# Tuning a minibinder against a polymer-forming cytoskeletal protein

The starting design was a helical minibinder of 93 residues, set against a polymer-forming cytoskeletal protein from Rhizobiaceae.

Target sequence: MDVLNGRIAGPFEVRNTVELGGQIESGATVRPGATFFIRGLVGGYLRVQKGARAVVRGIVDGDIEIEEGANVEIYGCVTGRIRDYSGCCRKSSDTA

Starting binder sequence: SGFEKLSDEAISRLVQGVARKVLRFARRKGITDEELIREFLRAPNYFHVAMVEAGRSPEEVLRGVDLALEAVKNLPPREALRRARRVFRRLAQ

The binder's opening loop laid F3 against target G21, R39 and G40. Along helix 1, D8 paired with target R39 and R57, V15 rested on target G58, I59, G76 and C77, and Q16 reached the backbone of target Y75. Helix 2 covered target L41, I59 and D61, using R42, N45, H48 and V49.

All structures and effects here were computed, and none was confirmed by experiment. Each mutant was compared with the parent, the best design up to that point, and all substitutions were in the binder.

## 1. Position 8

D to E at position 8 ranked far lower, with no reliable pose. In helix 1, D8 had formed salt bridges to target R39 and R57. Glutamate keeps the charge but is one carbon longer, so the pairing probably depended on exact reach.

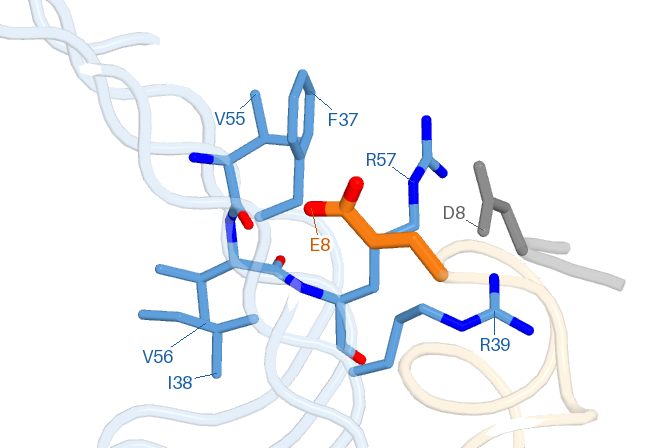
D to E at position 8, overlaid on the parent's pose near target R39 and R57, with the old side chain gray, the new one orange and target residues blue. Throughout, dashed lines are the polar contacts of just the one model drawn; the discussion ignores those that don't recur across predictions.

## 2. Positions 20, 45 and 49

R to Y at position 20, N to D at 45 and V to T at 49 came out far behind in the prediction, which settled on no placement. R20 had only grazed target D94. N45 had hydrogen-bonded to target D61, which aspartate might repel, while threonine brought a hydroxyl where V49 met target Q23 and L41. No single substitution could be blamed.

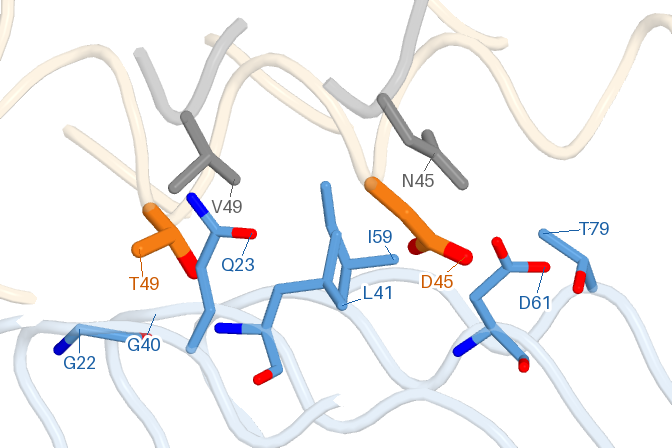
N to D at position 45 and V to T at 49, overlaid on the parent's pose near target Q23, L41 and D61.

## 3. Position 16

Q to I at position 16 was expected to hurt badly, and docking became uncertain. Q16 had hydrogen-bonded to the backbone of target Y75 and leaned on target D94. Isoleucine has no polar group to make that bond, a likely reason for the drop.

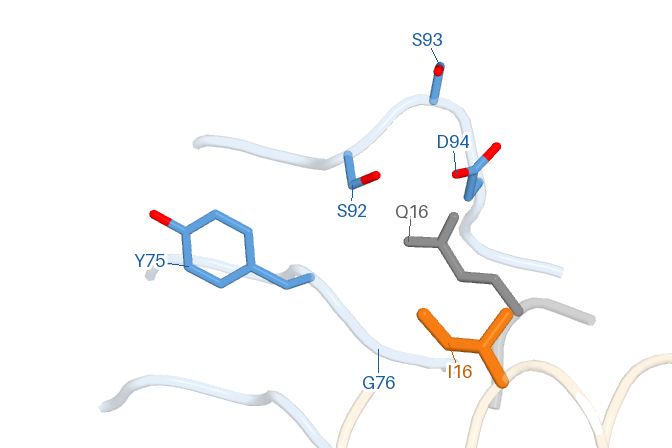
Q to I at position 16, with target Y75 and D94.

## 4. Positions 12, 46 and 49

S to L at position 12, Y to H at 46 and V to L at 49 ranked level with the parent and were not kept. L12 added target R57 to serine's contact with target Y75. H46 hydrogen-bonded to target Q23 and touched L41, where tyrosine had only brushed target R7, and L49 kept valine's partners. Binder F3 and I11 lost some contacts, perhaps offsetting the gains.

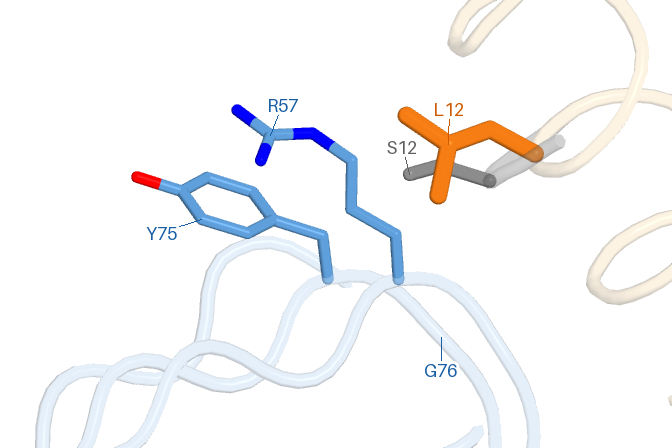
S to L at position 12, with target R57 and Y75.

## 5. Position 19

The mutant with A to V at position 19 ranked much lower. Alanine in helix 1 had scarcely reached target C77, whereas valine pressed on both I59 and C77. The binder shifted, and its F3 lost contacts with target G21, R39 and G40. The extra bulk may have levered the opening loop away, so a local gain came at a distant cost.

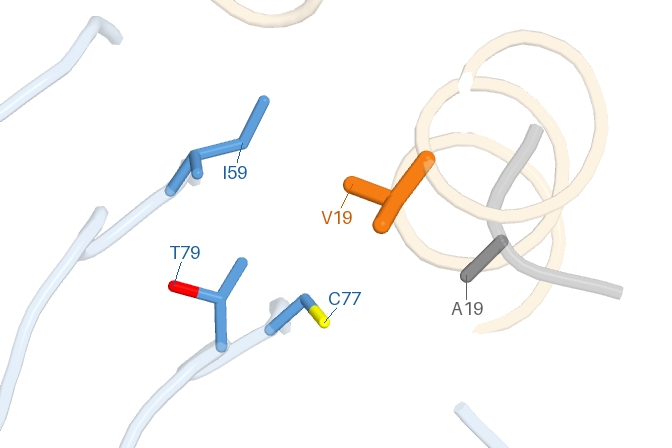
A to V at position 19, with target I59, C77 and T79.

## 6. Position 12

S to Y at position 12 fell far behind in the prediction and left the pose in doubt. Serine had sat against target Y75. Since leucine had been accommodated here alongside other substitutions, the trouble was plausibly the larger, rigid ring.

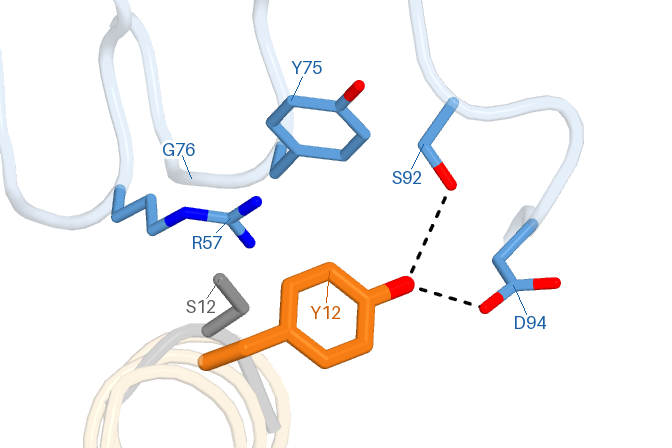
S to Y at position 12, with target R57, Y75 and G76.

## 7. Position 16

Q to R at position 16 was expected to help, and this mutant became the parent. Arginine kept glutamine's hydrogen bond to the backbone of target Y75 and its contact with target D94, then added a salt bridge to D94. Binder N45 also settled against target D61. A long, positive hydrogen-bond donor seemed to suit a site offering both backbone and an acid.

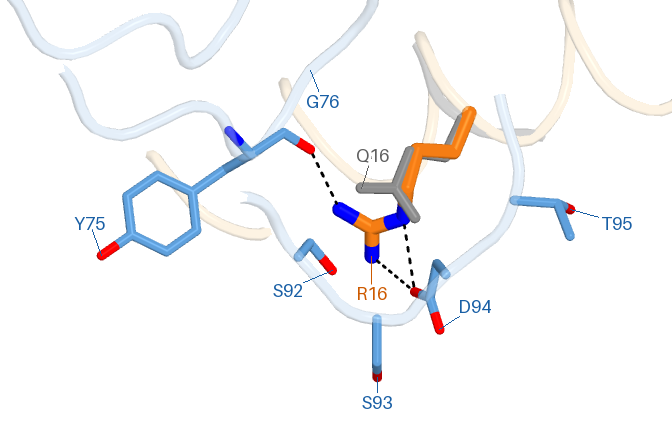
Q to R at position 16, with target Y75, S93 and D94.

## 8. Position 9

With E to Y at position 9, the design ranked far lower and had no dependable pose. E9 in helix 1 had only skimmed target R57, so its contacts did not explain the size of the effect. Losing a negative charge near that arginine may have contributed.

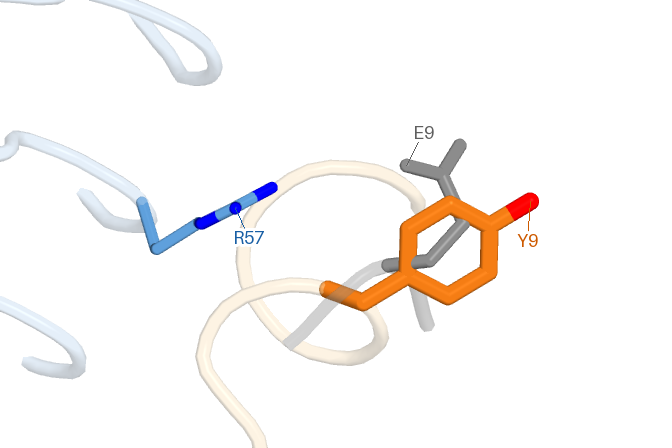
E to Y at position 9, overlaid on the parent's pose near target R57.

## 9. Positions 42, 46 and 53

R to H at position 42, Y to T at 46 and E to Q at 53, all in helix 2, came out behind in the prediction. H42 hydrogen-bonded to target D61 but lacked arginine's contact with target T79. T46 lost tyrosine's light touch on target Q23, and Q53 stayed marginal near target G6, G21 and G22. Binder R38 also stopped resting on target R81. Shorter side chains may have thinned this side of the interface.

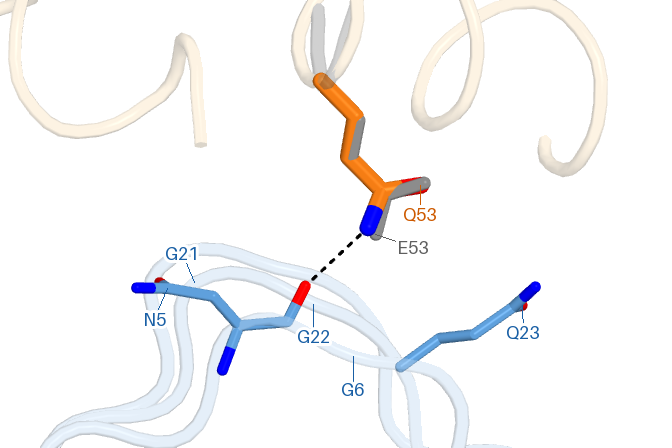
E to Q at position 53, with target G6, G21, G22 and Q23.

## 10. Positions 3, 16 and 23

Combining F to L at position 3, R to A at 16 and L to V at 23 was expected to hurt severely, and no convincing complex emerged. The mutant gave up the ring lying on target G21, R39 and G40, and the arginine bonded to target Y75 and D94. It also shortened a side chain touching target A96. Any of these could have mattered.

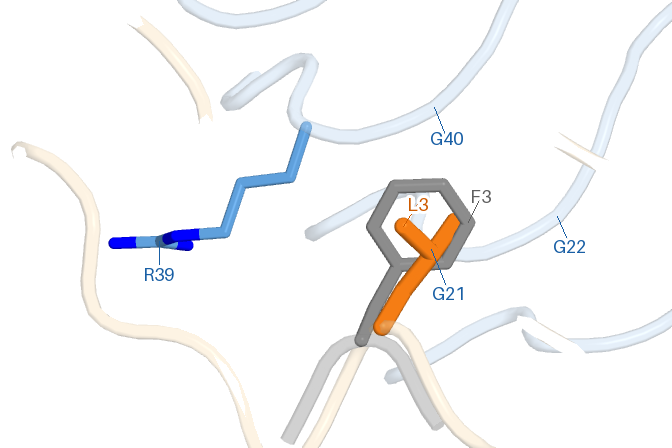
F to L at position 3, with target G21, R39 and G40.

## 11. Positions 8, 19 and 38

D to K at position 8, A to I at 19 and R to Q at 38 ranked far below the parent, without a trustworthy pose. Lysine put a positive charge where aspartate had paired with target R39, and isoleucine added bulk near target C77. Glutamine replaced an arginine that had hydrogen-bonded to the backbone of target T79. Positions 8 and 19 had each proved sensitive alone, but their shares here were unknown.

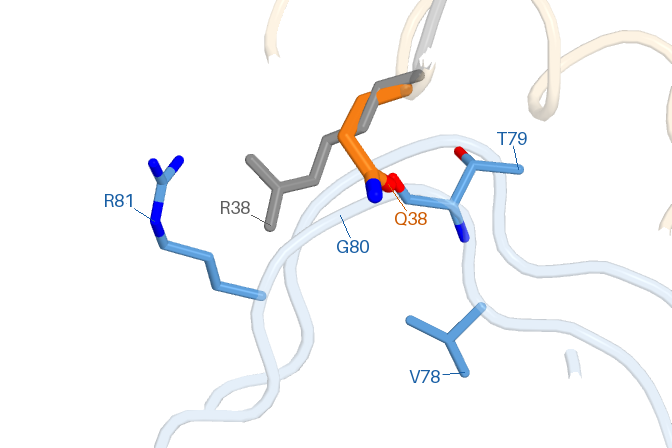
R to Q at position 38, overlaid on the parent's pose near target T79 and R81.

## 12. Position 49

V to S at position 49 came out far behind, with the prediction unable to place the binder firmly. Valine in helix 2 had rested on target L41. The mutant carrying leucine here had held level, while the one carrying threonine had dropped, suggesting a need for a nonpolar side chain.

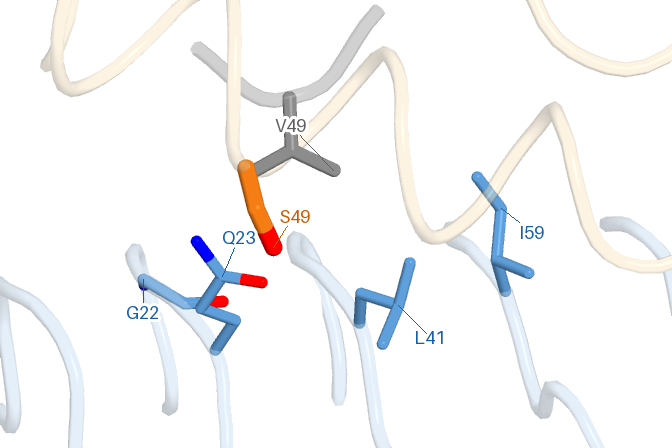
V to S at position 49, overlaid on the parent's pose near target Q23 and L41.

## 13. Position 42

R to Y at position 42 was expected to hurt greatly, and the pose became unreliable. Arginine had lain across target D61 and T79. A flexible, positive side chain probably suited this acidic spot better than a ring, consistent with the earlier mutant carrying histidine.

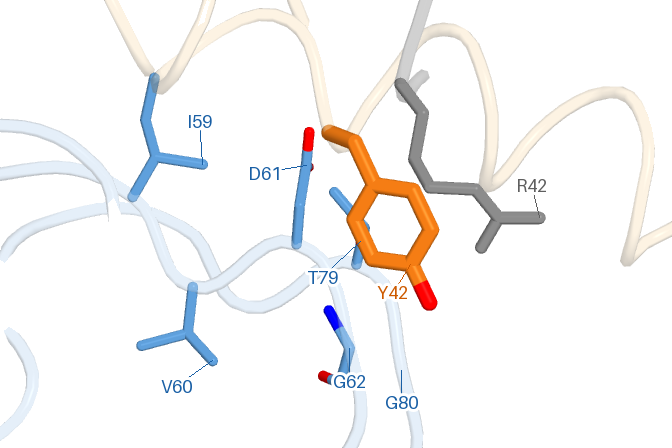
R to Y at position 42, overlaid on the parent's pose near target D61 and T79.

## 14. Positions 3, 35 and 38

F to Y at position 3, E to Q at 35 and R to K at 38 left the ranking about unchanged, so the parent stayed. Y3 reproduced phenylalanine's contacts, suggesting that either ring fitted. Q35 lost a faint contact with target R81, and K38 only grazed target T79, without arginine's hydrogen bond. Binder R42 gained a salt bridge to target D61 as binder N45 let go of it.

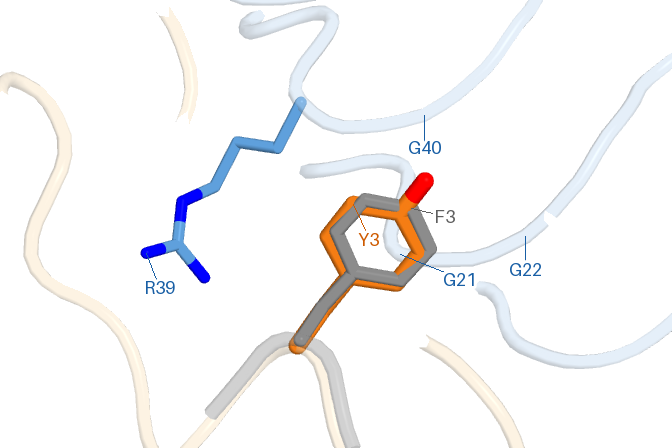
F to Y at position 3, with target G21, R39 and G40.

## 15. Positions 7, 38 and 53

S to F at position 7, R to N at 38 and E to F at 53 ranked much lower, with no well-defined docking. S7 had lain just within reach of target R39, and E53 of target G6 and G21 to Q23. Rings may have crowded those margins, or asparagine may have been too short to reach target T79.

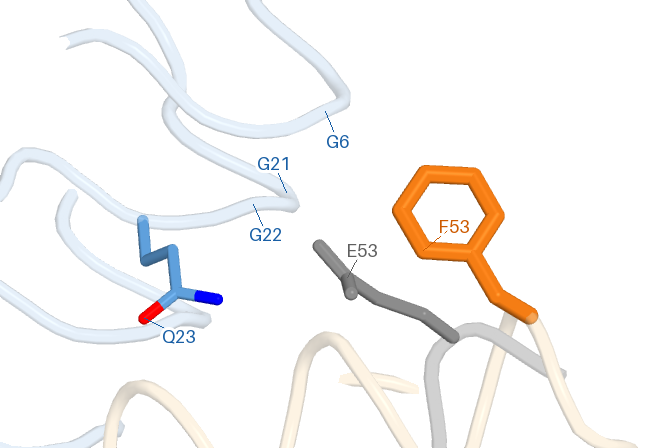
E to F at position 53, overlaid on the parent's pose near target G6, G21, G22 and Q23.

## 16. Position 35

E to W at position 35 was expected to make little difference and was not adopted. Glutamate in helix 2 had hardly met target R81, and tryptophan found no lasting partner, so the position probably lay outside the working interface. Elsewhere, binder E53 gained a salt bridge to target R7, and binder R38 stopped resting on target R81.

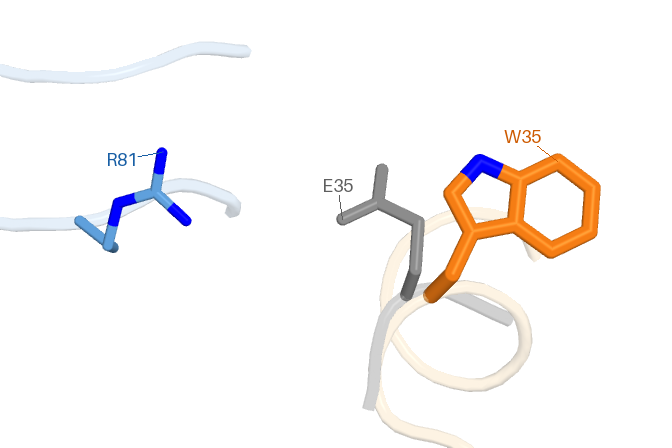
E to W at position 35, with target R81.

## 17. Position 16

R to P at position 16 fell far behind in the prediction and yielded no credible pose. Proline could make neither of arginine's bonds to target Y75 and D94, and it may also have distorted helix 1.

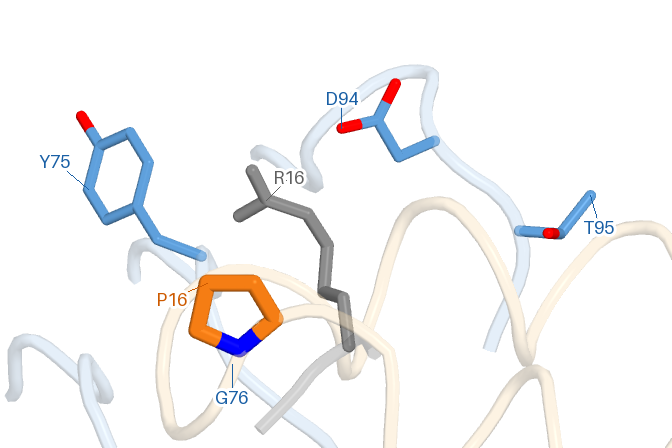
R to P at position 16, overlaid on the parent's pose near target Y75 and D94.

## 18. Positions 5, 45 and 86

K to L at position 5, N to L at 45 and R to E at 86 ranked higher, and all three passed into the new parent. Position 5 in the opening loop and position 86 in helix 4 had no stable target contact before or after. L45 stayed on target I59, a good chemical match, but gave up asparagine's hydrogen bond to target D61.

That acid gained a salt bridge from binder R42 and a hydrogen bond from binder Y46, which also settled on target L41. Binder R42 lost its contact with target T79, and binder R38 its packing against target R81. The rearrangement may explain the gain, although no substitution was tested alone.

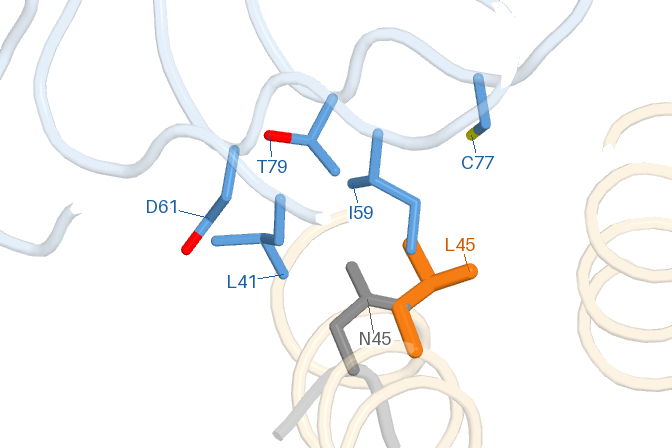
N to L at position 45, with target L41, I59 and D61.

## 19. Position 50

A to Q at position 50 came out even in the prediction and was not retained. Alanine in helix 2 had no regular contact, and glutamine only brushed target R7 and Q23, apparently too lightly to matter.

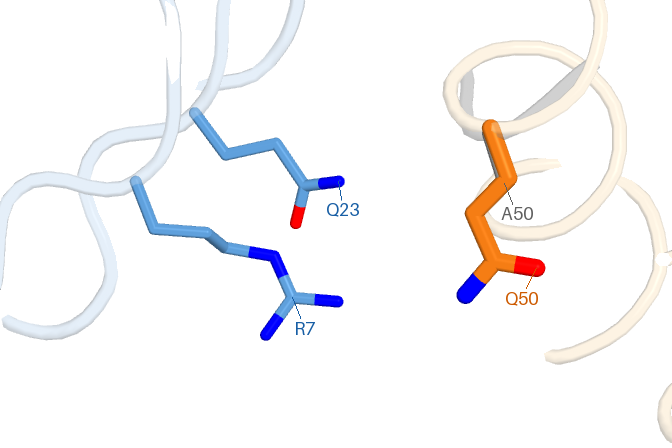
A to Q at position 50, with target R7 and Q23.

## The resulting design

The best design was mutant 18, carrying K to L at position 5, Q to R at 16, N to L at 45 and R to E at 86. It ranked far higher than the start, with a confidently predicted interface.

Final binder sequence: SGFELLSDEAISRLVRGVARKVLRFARRKGITDEELIREFLRAPLYFHVAMVEAGRSPEEVLRGVDLALEAVKNLPPREALRRAREVFRRLAQ

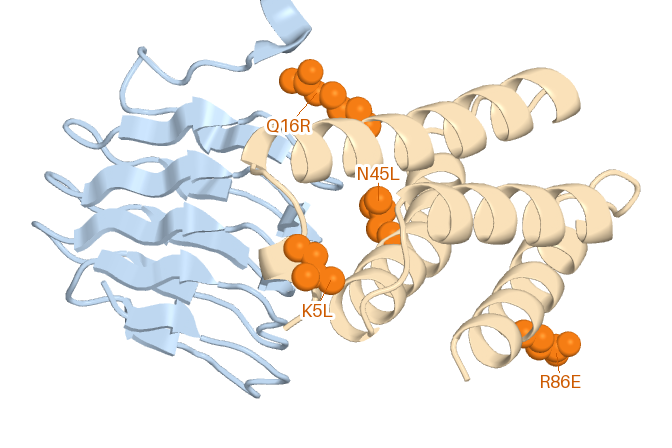
The whole final complex, with the target pale blue, the binder pale orange and the side chains that differ from the start as orange spheres.

## What this target wants from a binder

In the opening loop and helix 1, the predictions favored an aromatic ring at position 3 over target G21, R39 and G40, and aspartate at 8 against target R39 and R57. Nonpolar I11 and V15, never varied, covered target R39, R57 to I59, G76 and C77. Arginine was preferred at 16. Its hydrogen bond to the backbone of target Y75 persisted in the final model, although its salt bridge to target D94 did not.

In helix 2, the predictions favored nonpolar side chains at 45 and 49 over target I59 and L41, with R42 and Y46 satisfying target D61. The support for L45 came only from a combined mutant. At the edges, binder R38 bonded to the backbone of target T79 and binder E53 paired with target R7.

The predictions argued against lengthening position 8, placing tyrosine at 9, 12 or 42, enlarging alanine 19, removing the hydrogen-bond donor at 16 and making position 49 small and polar. Larger side chains at 35 and 50 brought no predicted benefit.